The starting design is a 94-residue minibinder that lays two helices and a loop against a largely helical face of its target, a DUF1311 domain-containing protein from Acinetobacter. All structures and binding effects here are computed rather than measured, and may be mistaken.

Target sequence: MKLKAIFTTLLALTAMNTWALDLDNLTLDDCKDNADILGYMMTIKSQCNLDEESANSEIAEAIFQMSKQCIAQYGETTMGNATRVGIFSTKSELEETGRNATCLRALTDYPELFD

Starting binder: MSFVEKFVEKENLSEEEKKIIKFAYDYLVFVANTYEKEGMSVEEMMKDPSFDKLAFVGVLMHDDDEPKELTDEELENKEKLKKLVLKAFVEKRK

Predicted complex (target, then binder):
Amino acid sequence: MKLKAIFTTLLALTAMNTWALDLDNLTLDDCKDNADILGYMMTIKSQCNLDEESANSEIAEAIFQMSKQCIAQYGETTMGNATRVGIFSTKSELEETGRNATCLRALTDYPELFD
Amino acid sequence: MSFVEKFVEKENLSEEEKKIIKFAYDYLVFVANTYEKEGMSVEEMMKDPSFDKLAFVGVLMHDDDEPKELTDEELENKEKLKKLVLKAFVEKRK
Repeated sequence: MKLKAIFTTLLALTAMNTWALDLDNLTLDDCKDNADILGYMMTIKSQCNLDEESANSEIAEAIFQMSKQCIAQYGETTMGNATRVGIFSTKSELEETGRNATCLRALTDYPELFD
Repeated sequence: MSFVEKFVEKENLSEEEKKIIKFAYDYLVFVANTYEKEGMSVEEMMKDPSFDKLAFVGVLMHDDDEPKELTDEELENKEKLKKLVLKAFVEKRK
């Protein structure tokens, strides 16, 4: 539920041309939301054996650009720990529903994230 | 075996540390793609403090345990692993 809201916001930002957006004043909550989806994305890519040589999607690039700004504002330790929360949540889904179901849901719900 | 898997087999690392480096290397490749689109060379990336910090985030991202703050000793070990990830990144691109 929360990941879909974060994803929808990122999708809207990429459609609005993120170059025009002011990223200089992200709140810690914004950065924690970005870290959550970053942790999800990287865990799914790893566990579902998605092709790492593909170019980053527009949304993946937005996530990395926000991550760069968030690290500048709040530091790499804080943002690394926030990302670990997203990773742990995703691994809990893997344990509860199994790898195949988790991977299918990710590709079904977030196709623009995993092109 | 992938390049990074072959790279870590030569190092004296635990199995957990090898998994951390593999995950962090894959993340760093995605980060590097963004830098390349901005026109930065590998040499420029390696001198950039932001790239170094992103590499450090990458080694913090892998965790099978519940989220918790790391001790100073744990952070020093993560710094060692980050340096190995960066070394692998440069070796691949030679």

On binder helix 2, Phe23, Tyr27 and Phe30 cover a hydrophobic patch formed by target Leu38, Met42, Phe64 and Ile87. Helix 4 runs past target Ile71, Glu76 and Thr83, and the loop after it makes salt bridges to target Arg84 and Lys91. Each round changes the parent sequence, meaning the best design so far, and is judged against it.

Round 1 tries F56R on helix 4, where the phenylalanine rests against target Glu76. Probably, going by the prediction, F56R leaves the binder holding the target about as tightly. Arg56 forms a salt bridge with that glutamate, but the cost of pulling water off both charges may cancel the attraction. The parent sequence stays.

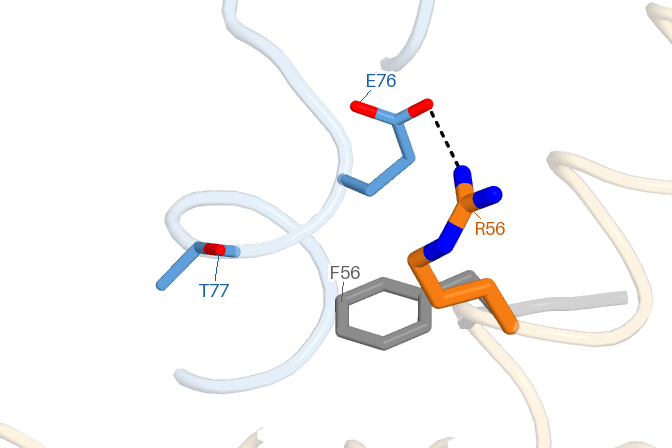
F56R beside target Glu76 and Thr77, with the old side chain gray, the new one orange and target residues blue. The close-ups each come from a single predicted structure, whose polar contacts are dashed; a bond that most other predictions lack is treated as absent in the text.

Round 2 makes K37L on helix 2, replacing a lysine that forms a salt bridge with target Glu61. With K37L, the predicted hold on the target is essentially unchanged. Leu37 only grazes the glutamate, while binder Thr34 gains a hydrogen bond to it, so the bridge seems either minor or compensated. The change is not kept.

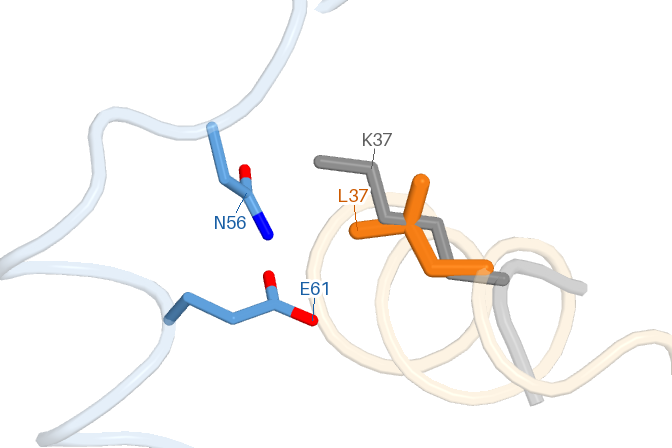
K37L near target Asn56 and Glu61.

Round 3 combines K53S, M61K and P67L. Binder Lys53 touches target Ile71 and Glu76, Met61 sits among target Met42, Thr83 and Ile87, and Pro67 lies on target Val85 and Phe88. For this trio, predicted binding is lower, and it is dropped. The variant cannot be placed reliably on the target, so its contacts are unknown. A charge at the mostly nonpolar site of position 61 is a plausible cause, though it is not tested alone.

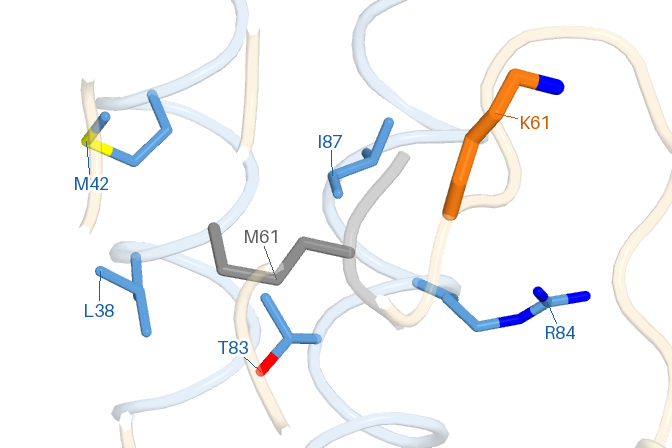
M61K, overlaid on the earlier pose, among target Leu38, Met42, Thr83, Arg84 and Ile87.

Round 4 brings A24G, M61A and L70Y. Binder Ala24, on helix 2, has no lasting target contact, Met61 sits as before, and Leu70, in the loop, brushes target Arg84. If these changes are applied, binding is expected to go up, and the variant becomes the parent sequence. Gly24 still makes no steady contact, Ala61 touches target Thr83, and Tyr70 hydrogen-bonds to target Arg84. The loop backbone gains hydrogen bonds to target Arg84 and Asn81, while binder Asp63 loses its salt bridge. A smaller residue at 61 may let the loop settle closer, but no single change can claim the gain.

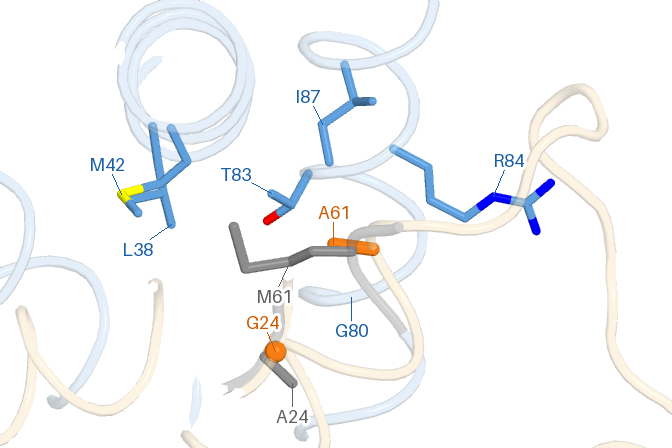
M61A and A24G with target Leu38, Met42, Thr83, Arg84 and Ile87.

Round 5 changes helix 2 with Y35F, K37R and E38N. Tyr35 leans on target Lys68, Lys37 pairs with target Glu61, and Glu38 hydrogen-bonds to target Gln65. Note on this set: computed binding stays put. Phe35 now meets target Phe64, Arg37 meets target Ser57, and Asn38 hydrogen-bonds to target Glu61. This looks like an even trade of contacts, and the parent sequence stands.

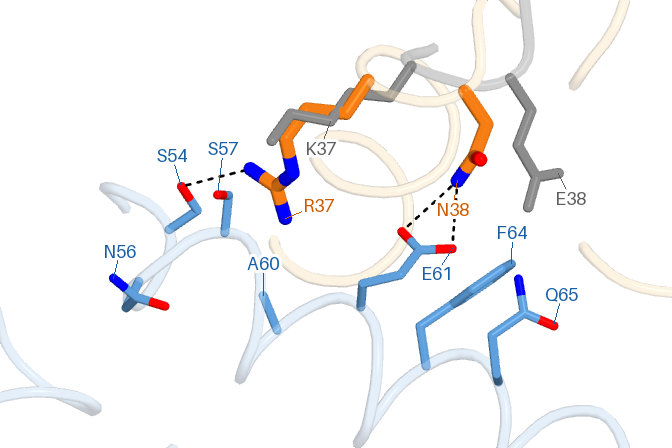
K37R and E38N near target Ser57, Glu61, Phe64 and Gln65.

Round 6 tests E38K, K53V and D65E. Binder Glu38 bonds to target Gln65, Lys53 lies against target Ile71 and Glu76, and the Asp65 backbone hydrogen-bonds to target Arg84. For this variant, predicted affinity is greatly decreased relative to the parent sequence, which is retained. No dependable bound arrangement emerges, so contacts cannot explain the drop. One possibility is that reversing the charge at 38 repels target Lys68, the glutamate's partner in the starting design.

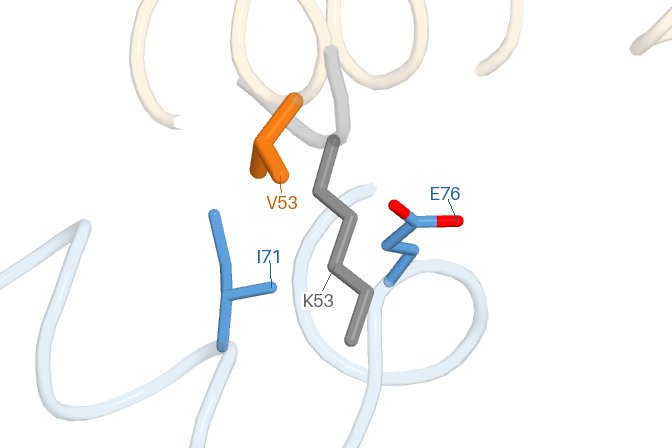
K53V beside target Ile71 and Glu76.

Round 7 pairs T34Q on helix 2 with H62Y in the loop. Thr34 only skims target Asn56, Glu61, Phe64 and Gln65, and His62 hardly reaches target Ile87 and Lys91. The pair is predicted to leave the binder gripping the target far more tightly, and both changes are carried forward. Gln34 lies against target Ala60 and Phe64, while Tyr62 rests on target Lys91 and hydrogen-bonds to it. Binder Phe30 also shifts from target Lys45 and Asn56 onto Met41 and Ala60. The longer side chains likely fill gaps at two separate parts of the interface, though their shares are unknown.

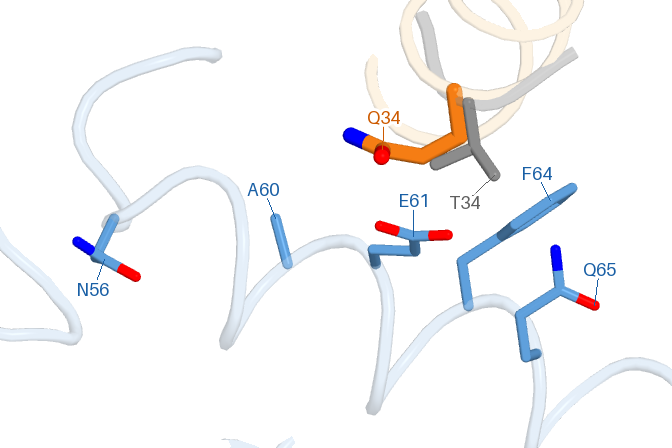
T34Q among target Asn56, Ala60, Glu61, Phe64 and Gln65.

Round 8 makes D26L on helix 2, where the aspartate sits near the like charge of target Glu52. With D26L, the modelled hold is about the same, so the change is left behind. Leu26 contacts target Met42, Lys45 and Ser46. Removing a repulsion and adding packing would ordinarily help, and the contacts do not explain the flat result.

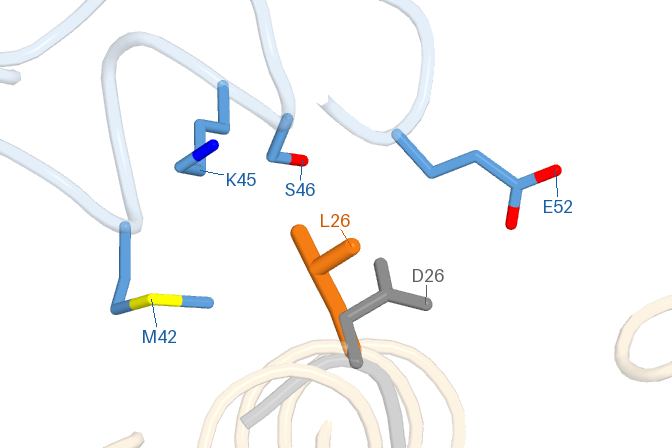
D26L with target Met42, Lys45, Ser46 and Glu52.

Round 9 tries Q34M and Y70F. Binder Gln34 covers target Ala60 and Phe64, and Tyr70 hydrogen-bonds to target Arg84. For this pair, computed binding is steady. Met34 keeps both contacts and adds target Glu61, while Phe70 gives up the hydrogen bond and lies against target Thr77, Asn81 and Arg84. Reach may matter more than polarity at 34. Neither change is kept.

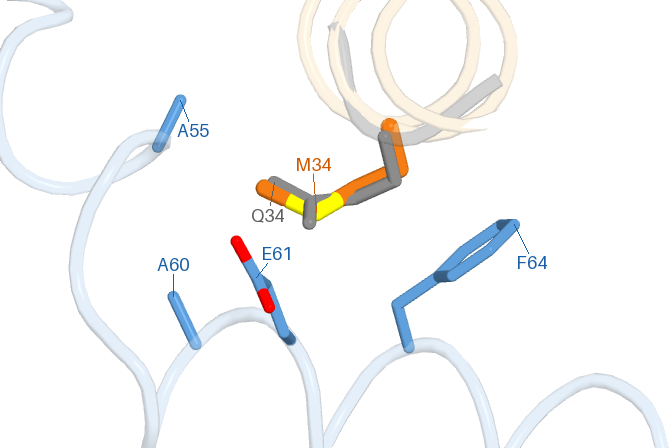
Q34M near target Ala60, Glu61 and Phe64.

Round 10 groups Q34E, K53N and D65W. Gln34 sits as before, Lys53 touches target Ile71 and Glu76, and Asp65 now just brushes target Arg84 and Phe88. If these are applied, binding is predicted to stay flat. Glu34 still covers target Ala60 and Phe64, Asn53 retains target Glu76, and Trp65 scarcely meets the target. Preserved packing at 34 again seems sufficient. The parent sequence is unchanged.

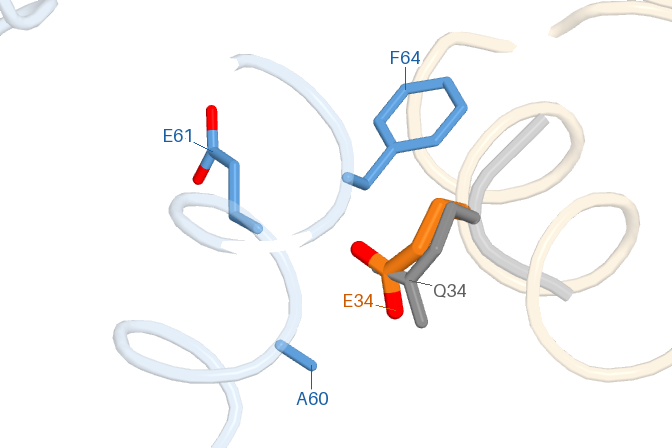
Q34E beside target Ala60, Glu61 and Phe64.

Round 11 puts K68Y in the binder loop, where the lysine's backbone hydrogen-bonds to target Asn81. Note on K68Y: modelled binding hardly moves, and the lysine stays. Tyr68 preserves the bond and adds contact with target Arg84. This position probably contributes through its main chain, which either residue supplies.

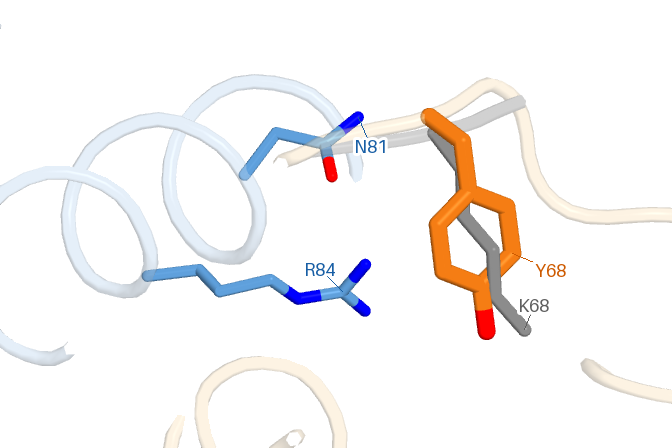
K68Y with target Asn81 and Arg84.

Round 12 makes Y70V, replacing the tyrosine that hydrogen-bonds to target Arg84. In this variant, predicted affinity roughly matches the parent sequence, which is retained. Val70 makes only glancing contact with target Asn81 and Arg84. The tyrosine therefore seems dispensable here, which hints that L70Y was not the main source of the round 4 gain.

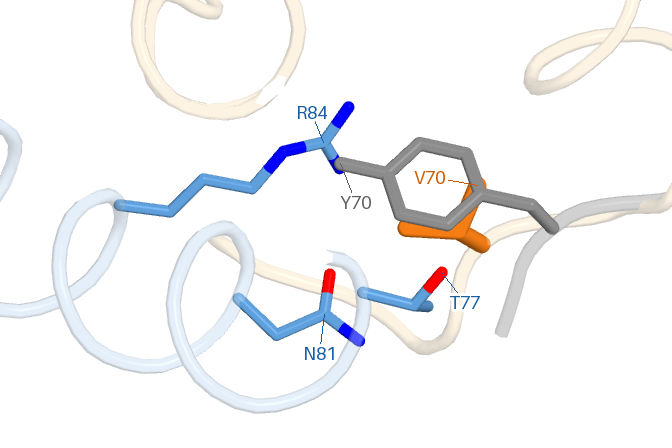
Y70V near target Thr77, Asn81 and Arg84.

Round 13 combines F23D, K53G and A61F. Binder Phe23 covers target Met42 and Ile87, Lys53 meets target Ile71 and Glu76, and Ala61 touches target Thr83. The prediction is that these leave the binder attached far less tightly, and they are discarded. Asp23 and Gly53 nearly lose touch with the target. Phe61 reaches target Met42, but binder Tyr27 comes off target Leu38, and Phe30 leaves target Met41 and Ala60. A charge facing the hydrophobic patch, a flexible glycine within a helix and renewed bulk at 61 could each contribute.

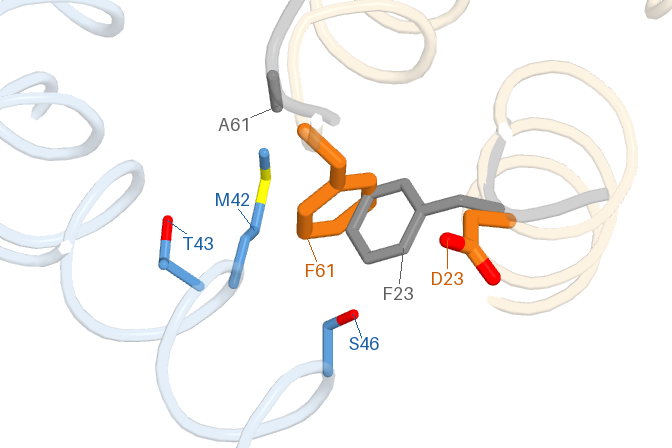
A61F and F23D near target Met42, Thr43 and Ser46, with the old binder overlaid on the new pose.

Round 14 tries P67G in the loop, where the proline now rests on target Asn81. With P67G, the computed hold is little changed, and the proline stays. Gly67 has no lasting target contact, and the neighboring backbone bond to Asn81 disappears too. This stretch of loop apparently bears little of the load.

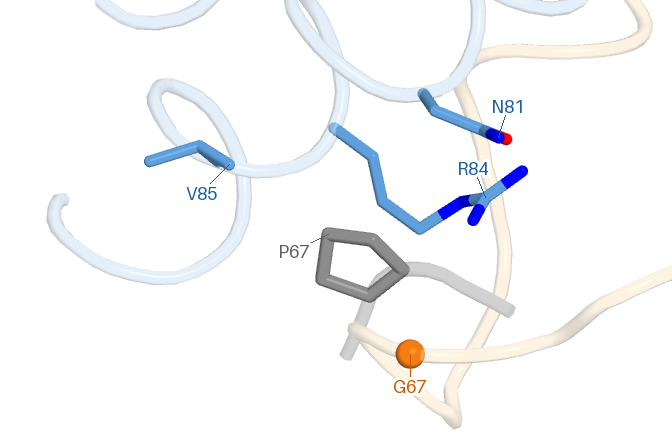
P67G beside target Asn81, Arg84 and Val85.

Round 15 makes L54F on helix 4, where the leucine contacts target Lys68 and Ile71. For L54F, predicted binding is higher, and the change enters the parent sequence. Phe54 keeps both contacts and extends to target Phe64 and Ser67. The broader ring likely fills space that leucine leaves open, joining helix 4 to the cluster that helix 2 forms around target Phe64. Here the gain belongs to one change.

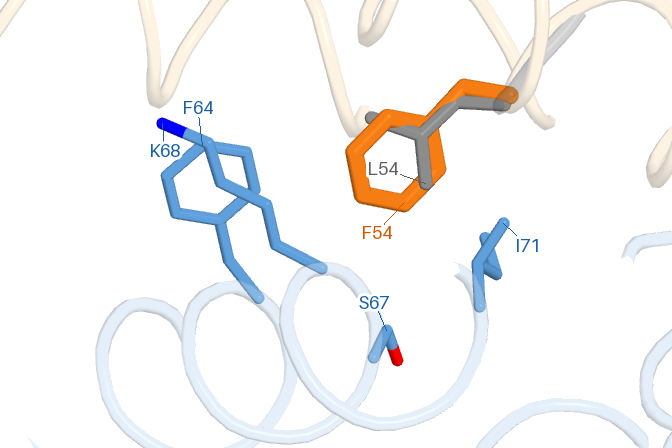
L54F among target Phe64, Ser67, Lys68 and Ile71.

Round 16 pairs D65E and E66V in the loop. Asp65 grazes target Arg84, and the Glu66 backbone hydrogen-bonds to it. If both are applied, binding is expected to stay level, so neither is kept. Glu65 remains marginal, and Val66 lies on target Phe88, perhaps too exposed to add much. The tolerance of D65E here points toward the other changes as the trouble in round 6.

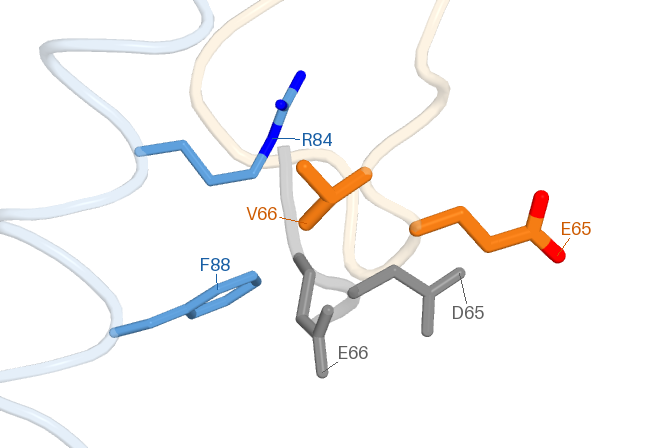
E66V and D65E with target Arg84 and Phe88.

The best design is the round 15 variant, carrying A24G, T34Q, L54F, M61A, H62Y and L70Y. It is predicted to bind far better than the start, with a confidently modelled interface.

Final binder: MSFVEKFVEKENLSEEEKKIIKFGYDYLVFVANQYEKEGMSVEEMMKDPSFDKFAFVGVLAYDDDEPKEYTDEELENKEKLKKLVLKAFVEKRK

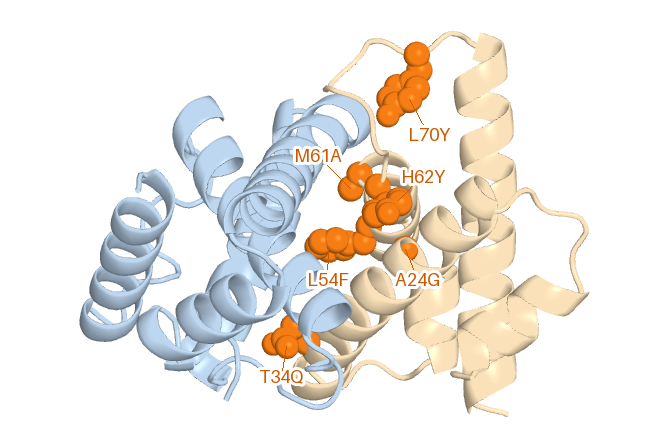
The final complex, with the target pale blue, the binder pale orange and side chains that differ from the start as orange spheres.

The predictions favor a binder that covers this target's nonpolar surface continuously. Aromatic residues at binder positions 23, 27 and 30 cover target Leu38, Met41, Met42 and Ile87, while Val31, Gln34, Tyr35 and Phe54 gather around target Phe64. Phenylalanine over leucine at 54 is the clearest single preference. Position 34 appears to need enough length to lie on target Ala60 and Phe64, which glutamine, methionine and glutamate all provide. Where helix 4 meets the loop, the favored designs have a small alanine at 61 and a tyrosine at 62 against target Lys91, with nearby backbone bonding to target Arg84, although both residues arrived alongside other changes.

The predictions show little return from an added salt bridge at binder position 56, extra packing at 26, or side-chain swaps at 37 and, once Ala61 is in place, along the loop from 65 to 70. They disfavor sets that put a charge at 23, charge or bulk at 61, or lysine at 38. Each of those sets also shortens Lys53, so although asparagine is tolerated there, keeping that position's contact with target Ile71 and Glu76 is the cautious choice.